# Fitting a nanobody to a helical face of a heavy-metal-associated domain

How does a binder cover a surface that is both greasy and acidic? The site on this target, a bacterial heavy-metal-associated domain-containing protein, is largely helical and mixes methionine, phenylalanine, alanine and glycine with glutamate and aspartate. Burying nonpolar surface is generally favorable, but stripping water from a carboxylate is costly unless a polar partner takes its place.

Target sequence: MKKNLLILILFFSSVFSQDSNLEVEKDQLVVEVSGMVCAMCAFGIQEGLSELSFLNEKAYKDDGINIDLDTQMIYIPIDLSKKIDEWEAIQIINDAGYDTVAIYTNFDGNKIEKKTIPKLVG

Starting nanobody sequence: QVQLVESGGGLVQPGGSLRLSCAASGFTFTKAFFNWYRQVPGQGLEWVTSIGRRGKTLYADSVKGRFTVSRDNPKSTVSLQMNSLKPEDTGVYYCMAAEFGRGFIEHWGQGTQVTVSS

This is the structural model for those sequences.
């Protein structure tokens, strides 16, 4: 059992090892974008997202909205006591001129959920 | 109707200081974040600094520690305090306002000349 499981894990790890080491906290909304290539671009998106109705204001004040330009990931601190409207974040990013590729959540704390976002047709 | 007017440029010696001002009208000032760009002779347009609606700032490495951006919402003005000026800071400085809405709406001023020379 363990010997076969190790082989399967190594095989699956080899096949799926190209996945990022993405960590998604229970109180995070993680958004994958495309076209975000500069610090000023990231600043503009952060300015838009700072107005989210479900933003965790304390976490935002303490740590801001983290953006990883290399992975094209935006890490949004959210307030779980509020209605989490993922579409609100997508619209802000699209209004800033960038495509949203996927959204990642971990609301149960046990599993990262990925939602692939279709390209908006205006 | 929408207008951004830069002022405060001039000739200064290396090591000197200037304070630029950007007066805004014709849009809701508090809904915009502001940027300073400069056109350096013989080079393209270079981003200098940004200031957000809540006062968060970001600076280019070449000016960090020497330049300070601020905004005065009641007066609808943005200021750029430039200290320890160097000849390579010479250029035309532009104020740019980005409004949030459906896509960014960018408004540009006409620029103010800064010359750092002995």

Every structure and every verdict on binding here comes from computation, not experiment. Residues are numbered sequentially along each chain, without an antibody numbering scheme.

At the start, the binder's Phe33, Ser50, Lys56 and Leu58 gather around target Phe43, while framework Trp47 rests on target Met40. Arg53, in the binding loop CDR2, pairs with target Glu47, and CDR3 reaches toward target Asp95 and Ala96. Each mutant is compared with the baseline, the best design up to that point.

## F33Y

F33Y is predicted to be beneficial and becomes the baseline. In CDR1, Phe33 lies against target Phe43, Gly44 and Glu47; tyrosine keeps Phe43 and Glu47 but loses Gly44 in this model. Elsewhere, binder Arg53 gains a hydrogen bond to target Ser50, while binder Arg54 loses its own and its salt bridge to target Glu57. A ring with a polar tip may suit this partly acidic patch, although the hydroxyl shows no hydrogen bond to explain the gain.

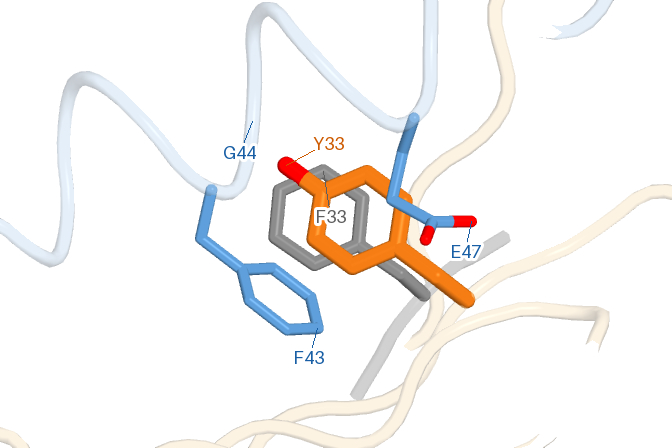
F33Y beside target Phe43, Gly44 and Glu47, with the old side chain gray, the new one orange and target residues blue. Dashes in these pictures mark polar contacts in a single prediction; only those that persist from model to model count as bonds in the text.

## I51M + R53Y + G103H

The combination I51M + R53Y + G103H is predicted to be strongly deleterious, and no reliable pose emerges. In the baseline, Ile51 (CDR2) only grazes target Phe43, and Gly103 (CDR3) only grazes target Asp95. Arg53 forms salt bridges with target Glu47 and Glu51, which tyrosine cannot do. Lost charge is a plausible cause, but the changes cannot be separated.

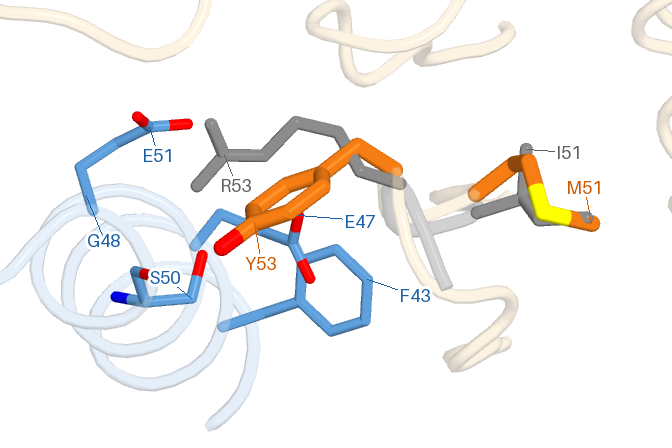
R53Y and I51M, overlaid on the baseline pose, near target Phe43, Glu47 and Glu51.

## G52T

G52T is predicted to be highly deleterious. Gly52 of CDR2 just brushes target Phe43 and Glu47, and with threonine the complex cannot be modelled confidently. A branched side chain may simply have no room here.

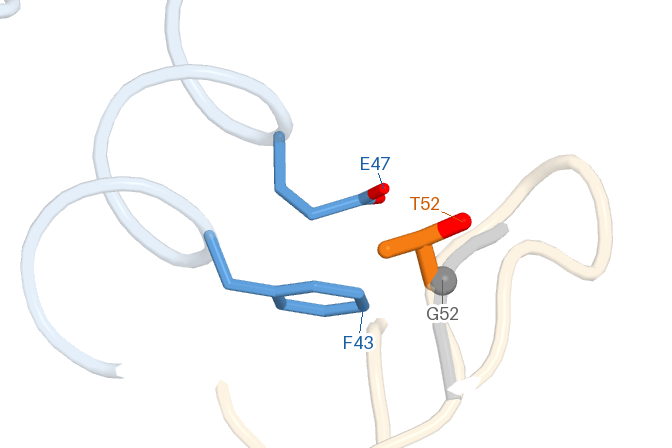
G52T, overlaid on the baseline pose, near target Phe43 and Glu47.

## G52E

A large deleterious effect is also predicted for G52E, again without a trustworthy pose. Glutamate would bring negative charge close to target Glu47. Since uncharged threonine also fares badly, however, losing glycine's small size or backbone freedom is the likelier shared cause.

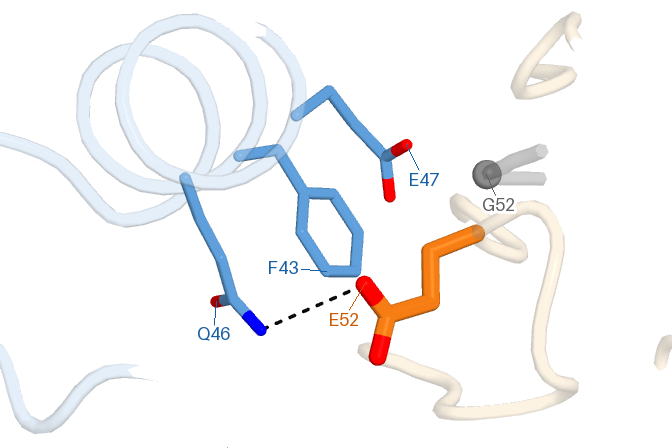
G52E with target Phe43, Gln46 and Glu47.

## R53K

R53K is predicted to be beneficial and is carried forward. Lysine preserves arginine's backbone-mediated hydrogen bonding with target Glu47, its hydrogen bond to target Ser50 and its salt bridge to target Glu51. The salt bridge with Glu47 gives way to packing against that residue. The slimmer cation may fit better between the glutamates, though the contacts do not clearly account for the improvement.

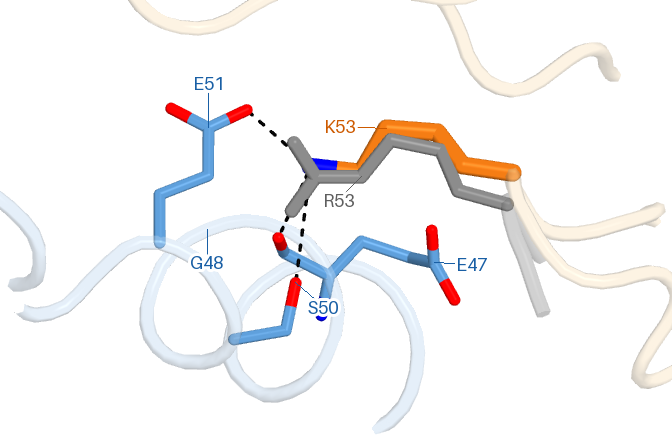
R53K among target Glu47, Gly48, Ser50 and Glu51.

## F104Y

The prediction for F104Y is neutral, so the baseline keeps phenylalanine. Either ring at this CDR3 position rests against target Asp95, and the added hydroxyl finds no hydrogen-bond partner on the target. Binder Tyr37 loses contact with target Met40, at little apparent cost.

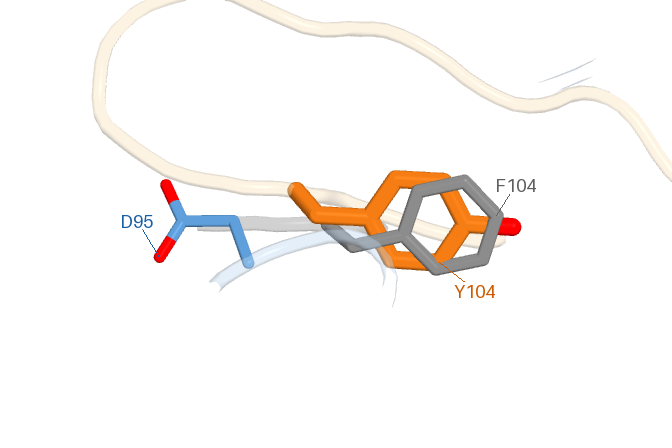
F104Y next to target Asp95.

## Y33R + L58I + G103M

Together, Y33R + L58I + G103M are predicted to be severely deleterious, leaving the binding mode uncertain. The mutant removes the ring that covers target Phe43, Gly44 and Glu47, reshapes the CDR2 leucine lying on target Ala39 and Phe43, and adds bulk near target Asp95. Any of these could contribute.

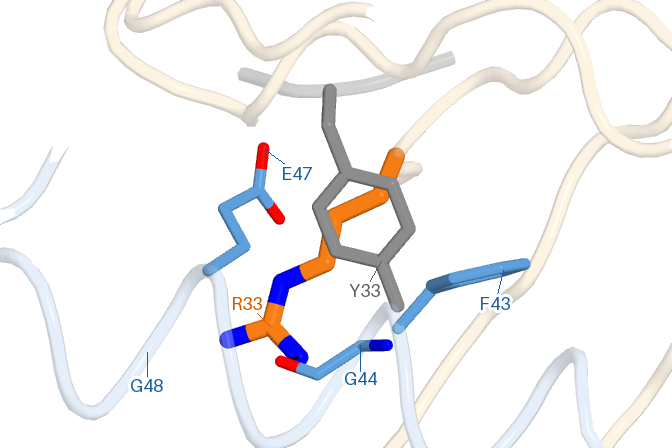
Y33R, from the combined mutant, with target Phe43, Gly44, Glu47 and Gly48.

## Y33V + K53Y + G103N

Y33V + K53Y + G103N is likewise predicted to be strongly deleterious and yields no dependable pose. Valine lacks the reach of Tyr33, tyrosine cannot replace the Lys53 salt bridge to target Glu51, and asparagine enlarges position 103. Every mutant that replaces Gly103 carries other changes, so its own tolerance remains unknown.

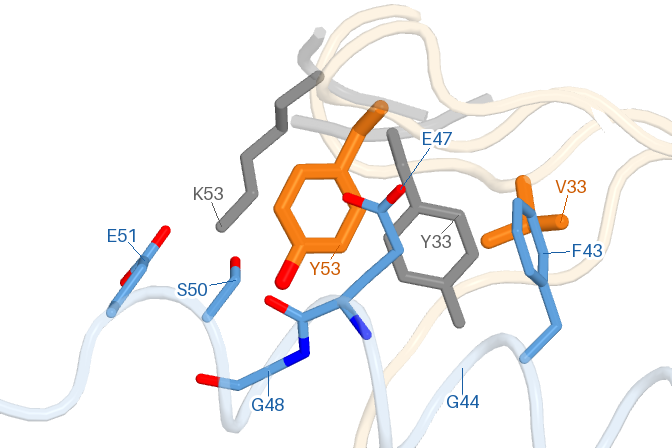
K53Y and Y33V near target Phe43, Glu47, Ser50 and Glu51.

## K56R + F100Y + G101Y

K56R + F100Y + G101Y is predicted to be beneficial, and all three changes enter the baseline. In CDR2, Arg56 retains lysine's packing on target Phe43 and hydrogen bond to target Gln46, and adds packing on Gln46 and a salt bridge to target Glu47.

In CDR3, Phe100 touches target Gly44, Glu47, Gly48, Ile92 and Ala96. Tyr100 instead sits on Ile92 and Asp95, hydrogen bonding to the latter, while binder Phe104 takes over Gly44, Gly48 and Ala96. Position 101 has no persistent target contact before or after. Better partners for the carboxylates may explain the gain, but no single change can be credited.

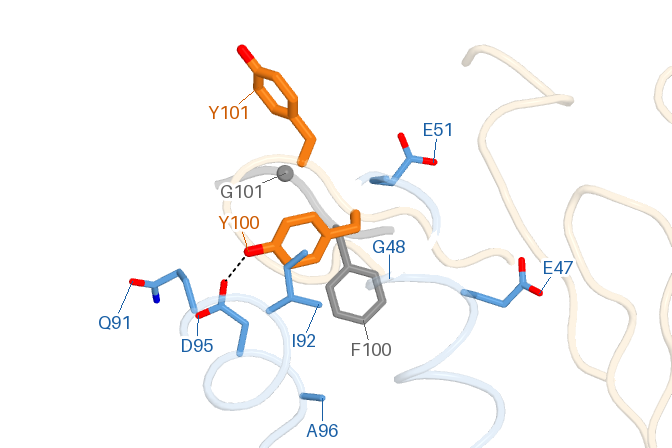
F100Y and G101Y with target Glu47, Gly48, Ile92, Asp95 and Ala96.

## G52K

G52K is predicted to be strongly deleterious, with no convincing pose. A cation near target Glu47 might seem attractive, yet neutral, acidic and basic replacements all fare badly. This suggests that the light contact of Gly52 reflects tight space or a backbone shape that needs glycine.

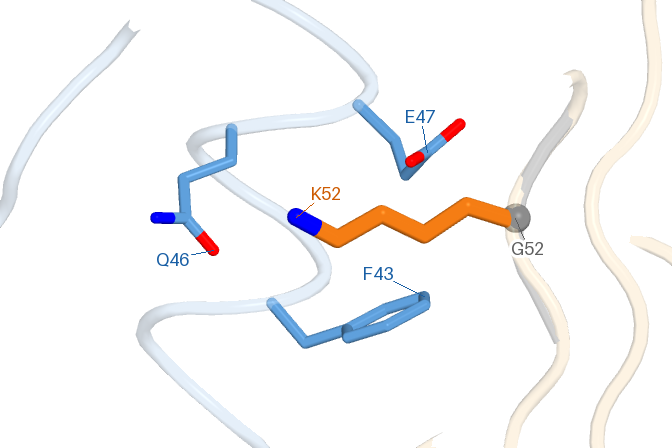
G52K, overlaid on the baseline pose, near target Phe43, Gln46 and Glu47.

## I51P

For I51P, the predicted effect is severely deleterious, and the binder cannot be placed with confidence. Ile51 hardly meets target Phe43, so lost contact explains little. Proline removes a backbone hydrogen-bond donor and may distort the strand leading into CDR2.

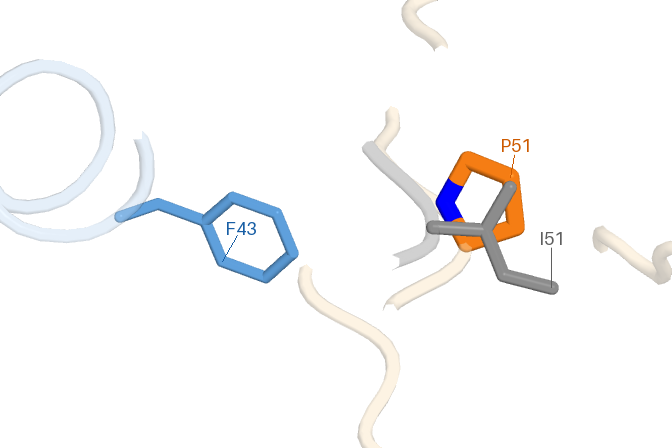
I51P, overlaid on the baseline pose, near target Phe43.

## F104K

F104K is predicted to be deleterious. Phe104 now spreads across target Gly44, Gly48, Ile92, Asp95 and Ala96, whereas lysine only skims Asp95. Binder Tyr100 also loses its hydrogen bond to Asp95, and new salt bridges from binder Arg54 to target Glu57 and Asp63 do not compensate. Given the earlier tolerance of tyrosine, a flat ring seems to suit this patch of small and nonpolar residues.

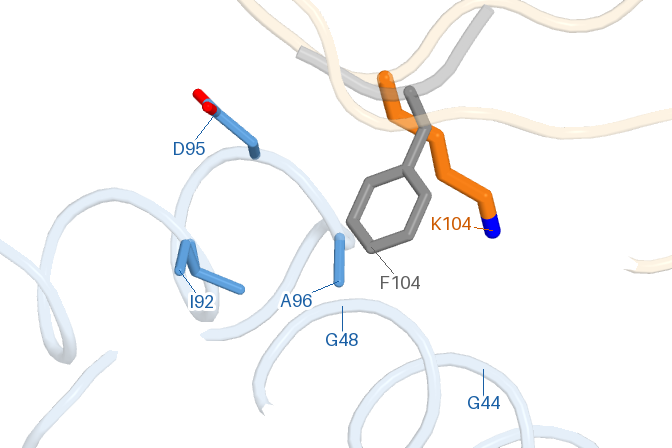
F104K against target Gly44, Gly48, Ile92, Asp95 and Ala96.

## S50Y

S50Y is predicted to be highly deleterious. The binder's Ser50, in CDR2, sits directly against target Phe43, and the tyrosine mutant has no reliable pose. A large ring probably crowds the space that Phe43 occupies.

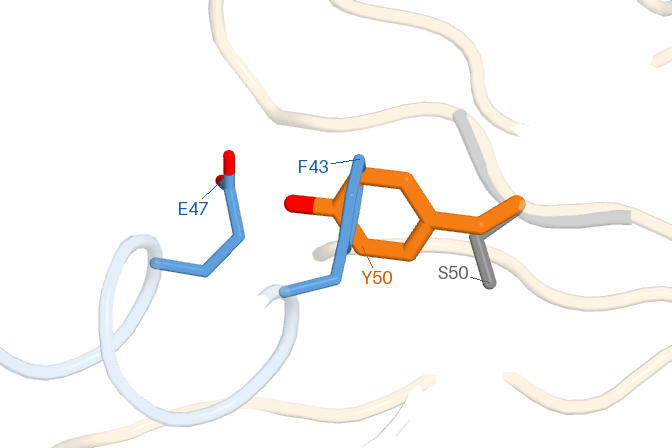
Binder S50Y, overlaid on the baseline pose, near target Phe43 and Glu47.

## Y33R

On its own, Y33R is predicted to be strongly deleterious, and no credible pose is found. Arginine could in principle pair with target Glu47, but it apparently cannot replace the ring's packing on target Phe43 and Gly44. This change may therefore suffice to explain the earlier combination containing it.

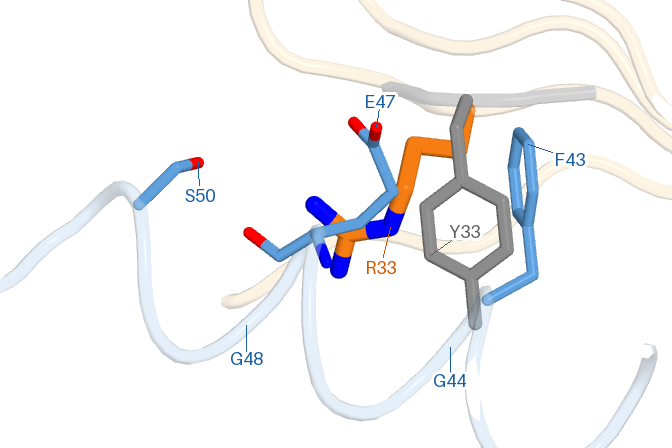
Y33R, overlaid on the baseline pose, near target Phe43, Gly44 and Glu47.

## Y100E

Y100E carries a large predicted deleterious effect. The packing on target Ile92 and Asp95 and the hydrogen bond to Asp95 disappear, and glutamate only brushes target Gly44, Glu47 and Gly48. Binder Phe104 also leaves both glycines, and binder Lys53 loses its bond to target Ser50. Removing a ring and adding negative charge among acidic residues probably both hurt.

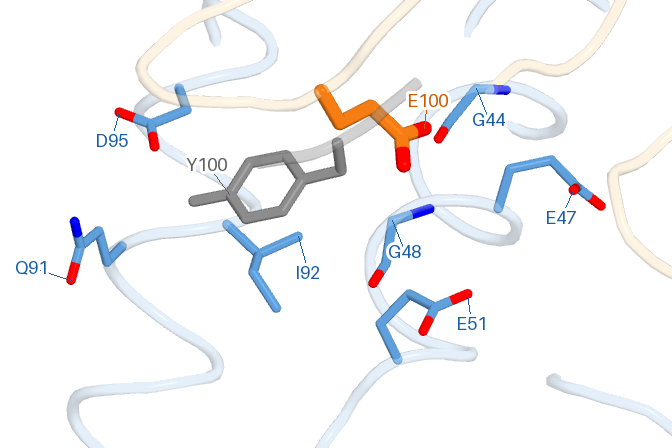
Y100E among target Gly44, Glu47, Gly48, Ile92 and Asp95.

## S50P

S50P is predicted to be deleterious, though less so than tyrosine at this binder position. Proline keeps the contact with target Phe43 and adds one with target Met40, but binder Tyr33 loses target Gly44. The extra contact is evidently not enough, perhaps because proline strains the strand or displaces its neighbors.

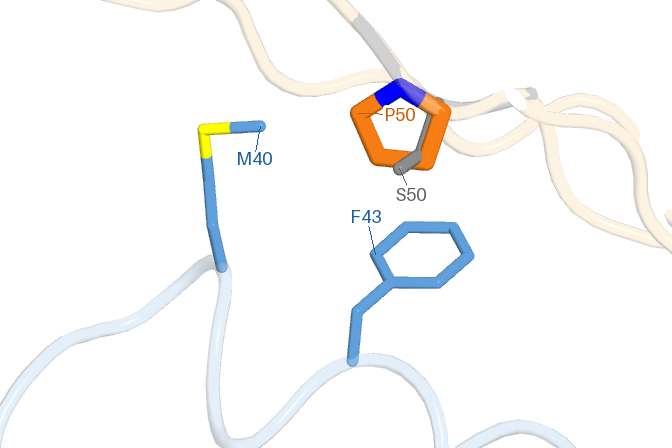
Binder S50P beside target Met40 and Phe43.

## Y33S

The model predicts Y33S to be strongly deleterious. Serine hydrogen bonds to target Glu47 but gives up the ring's packing on Phe43, Gly44 and Glu47. Binder Tyr100 shifts onto target Gly44 and Glu47, abandoning Ile92 and Asp95. A hydroxyl alone seems insufficient, and the vacancy appears to disturb CDR3.

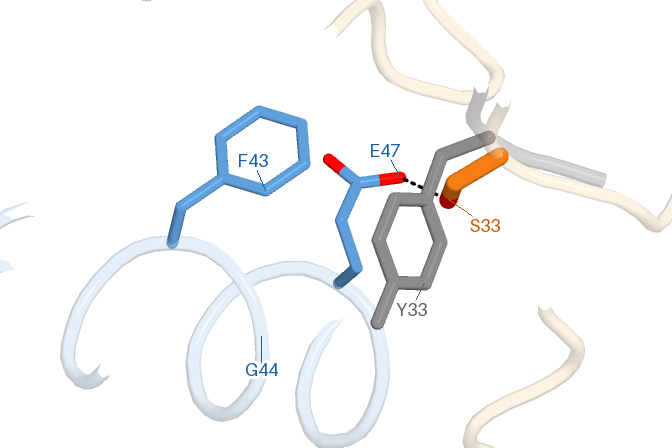
Y33S with target Phe43, Gly44 and Glu47.

## Y33L

Y33L is predicted to be severely deleterious, with no well-defined pose. Leucine is hydrophobic but lacks the flat face that tyrosine presents to target Phe43, Gly44 and Glu47. Across the residues tried here, aromatic shape best explains what is tolerated.

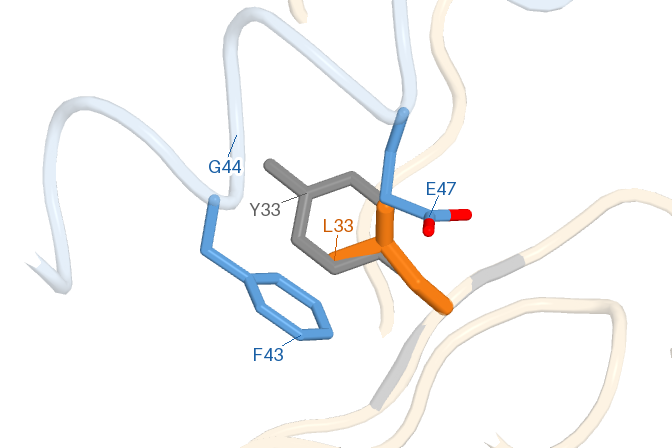
Y33L, overlaid on the baseline pose, near target Phe43, Gly44 and Glu47.

## The resulting design

The best design carries F33Y + R53K + K56R + F100Y + G101Y. Its modelled interface is confident, and it is predicted to be a large improvement on the start.

Final nanobody sequence: QVQLVESGGGLVQPGGSLRLSCAASGFTFTKAYFNWYRQVPGQGLEWVTSIGKRGRTLYADSVKGRFTVSRDNPKSTVSLQMNSLKPEDTGVYYCMAAEYYRGFIEHWGQGTQVTVSS

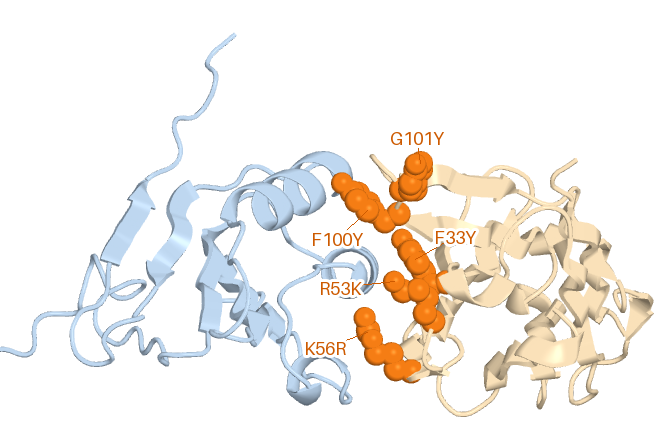
The final complex, with the target pale blue, the binder pale orange and the changed side chains as orange spheres.

## What this target wants from a binder

The predictions favor aromatic rings over the target's nonpolar and glycine-bearing surface. Tyrosine is preferred at binder position 33, covering target Phe43, Gly44 and Glu47. Phe104 covers target Gly44, Gly48, Ile92 and Ala96, and Tyr100 combines packing with a hydrogen bond to target Asp95. Binder Tyr37 and Trp47 on target Met40, and Leu58 on target Ala39 and Phe43, extend this nonpolar contact.

Positive charge is favored in CDR2, with Lys53 meeting target Glu51 and Arg56 meeting target Glu47, although Arg56 is assessed only in combination. Nearby, the binder does best with its small Ser50 and Gly52 intact.

The models argue against nonaromatic residues at binder position 33, any added side chain at 52, a bulky ring at 50, proline at 50 or 51, glutamate at 100 and lysine at 104. Even on this acidic surface, a positive charge is predicted to be a poor substitute for a well-placed ring.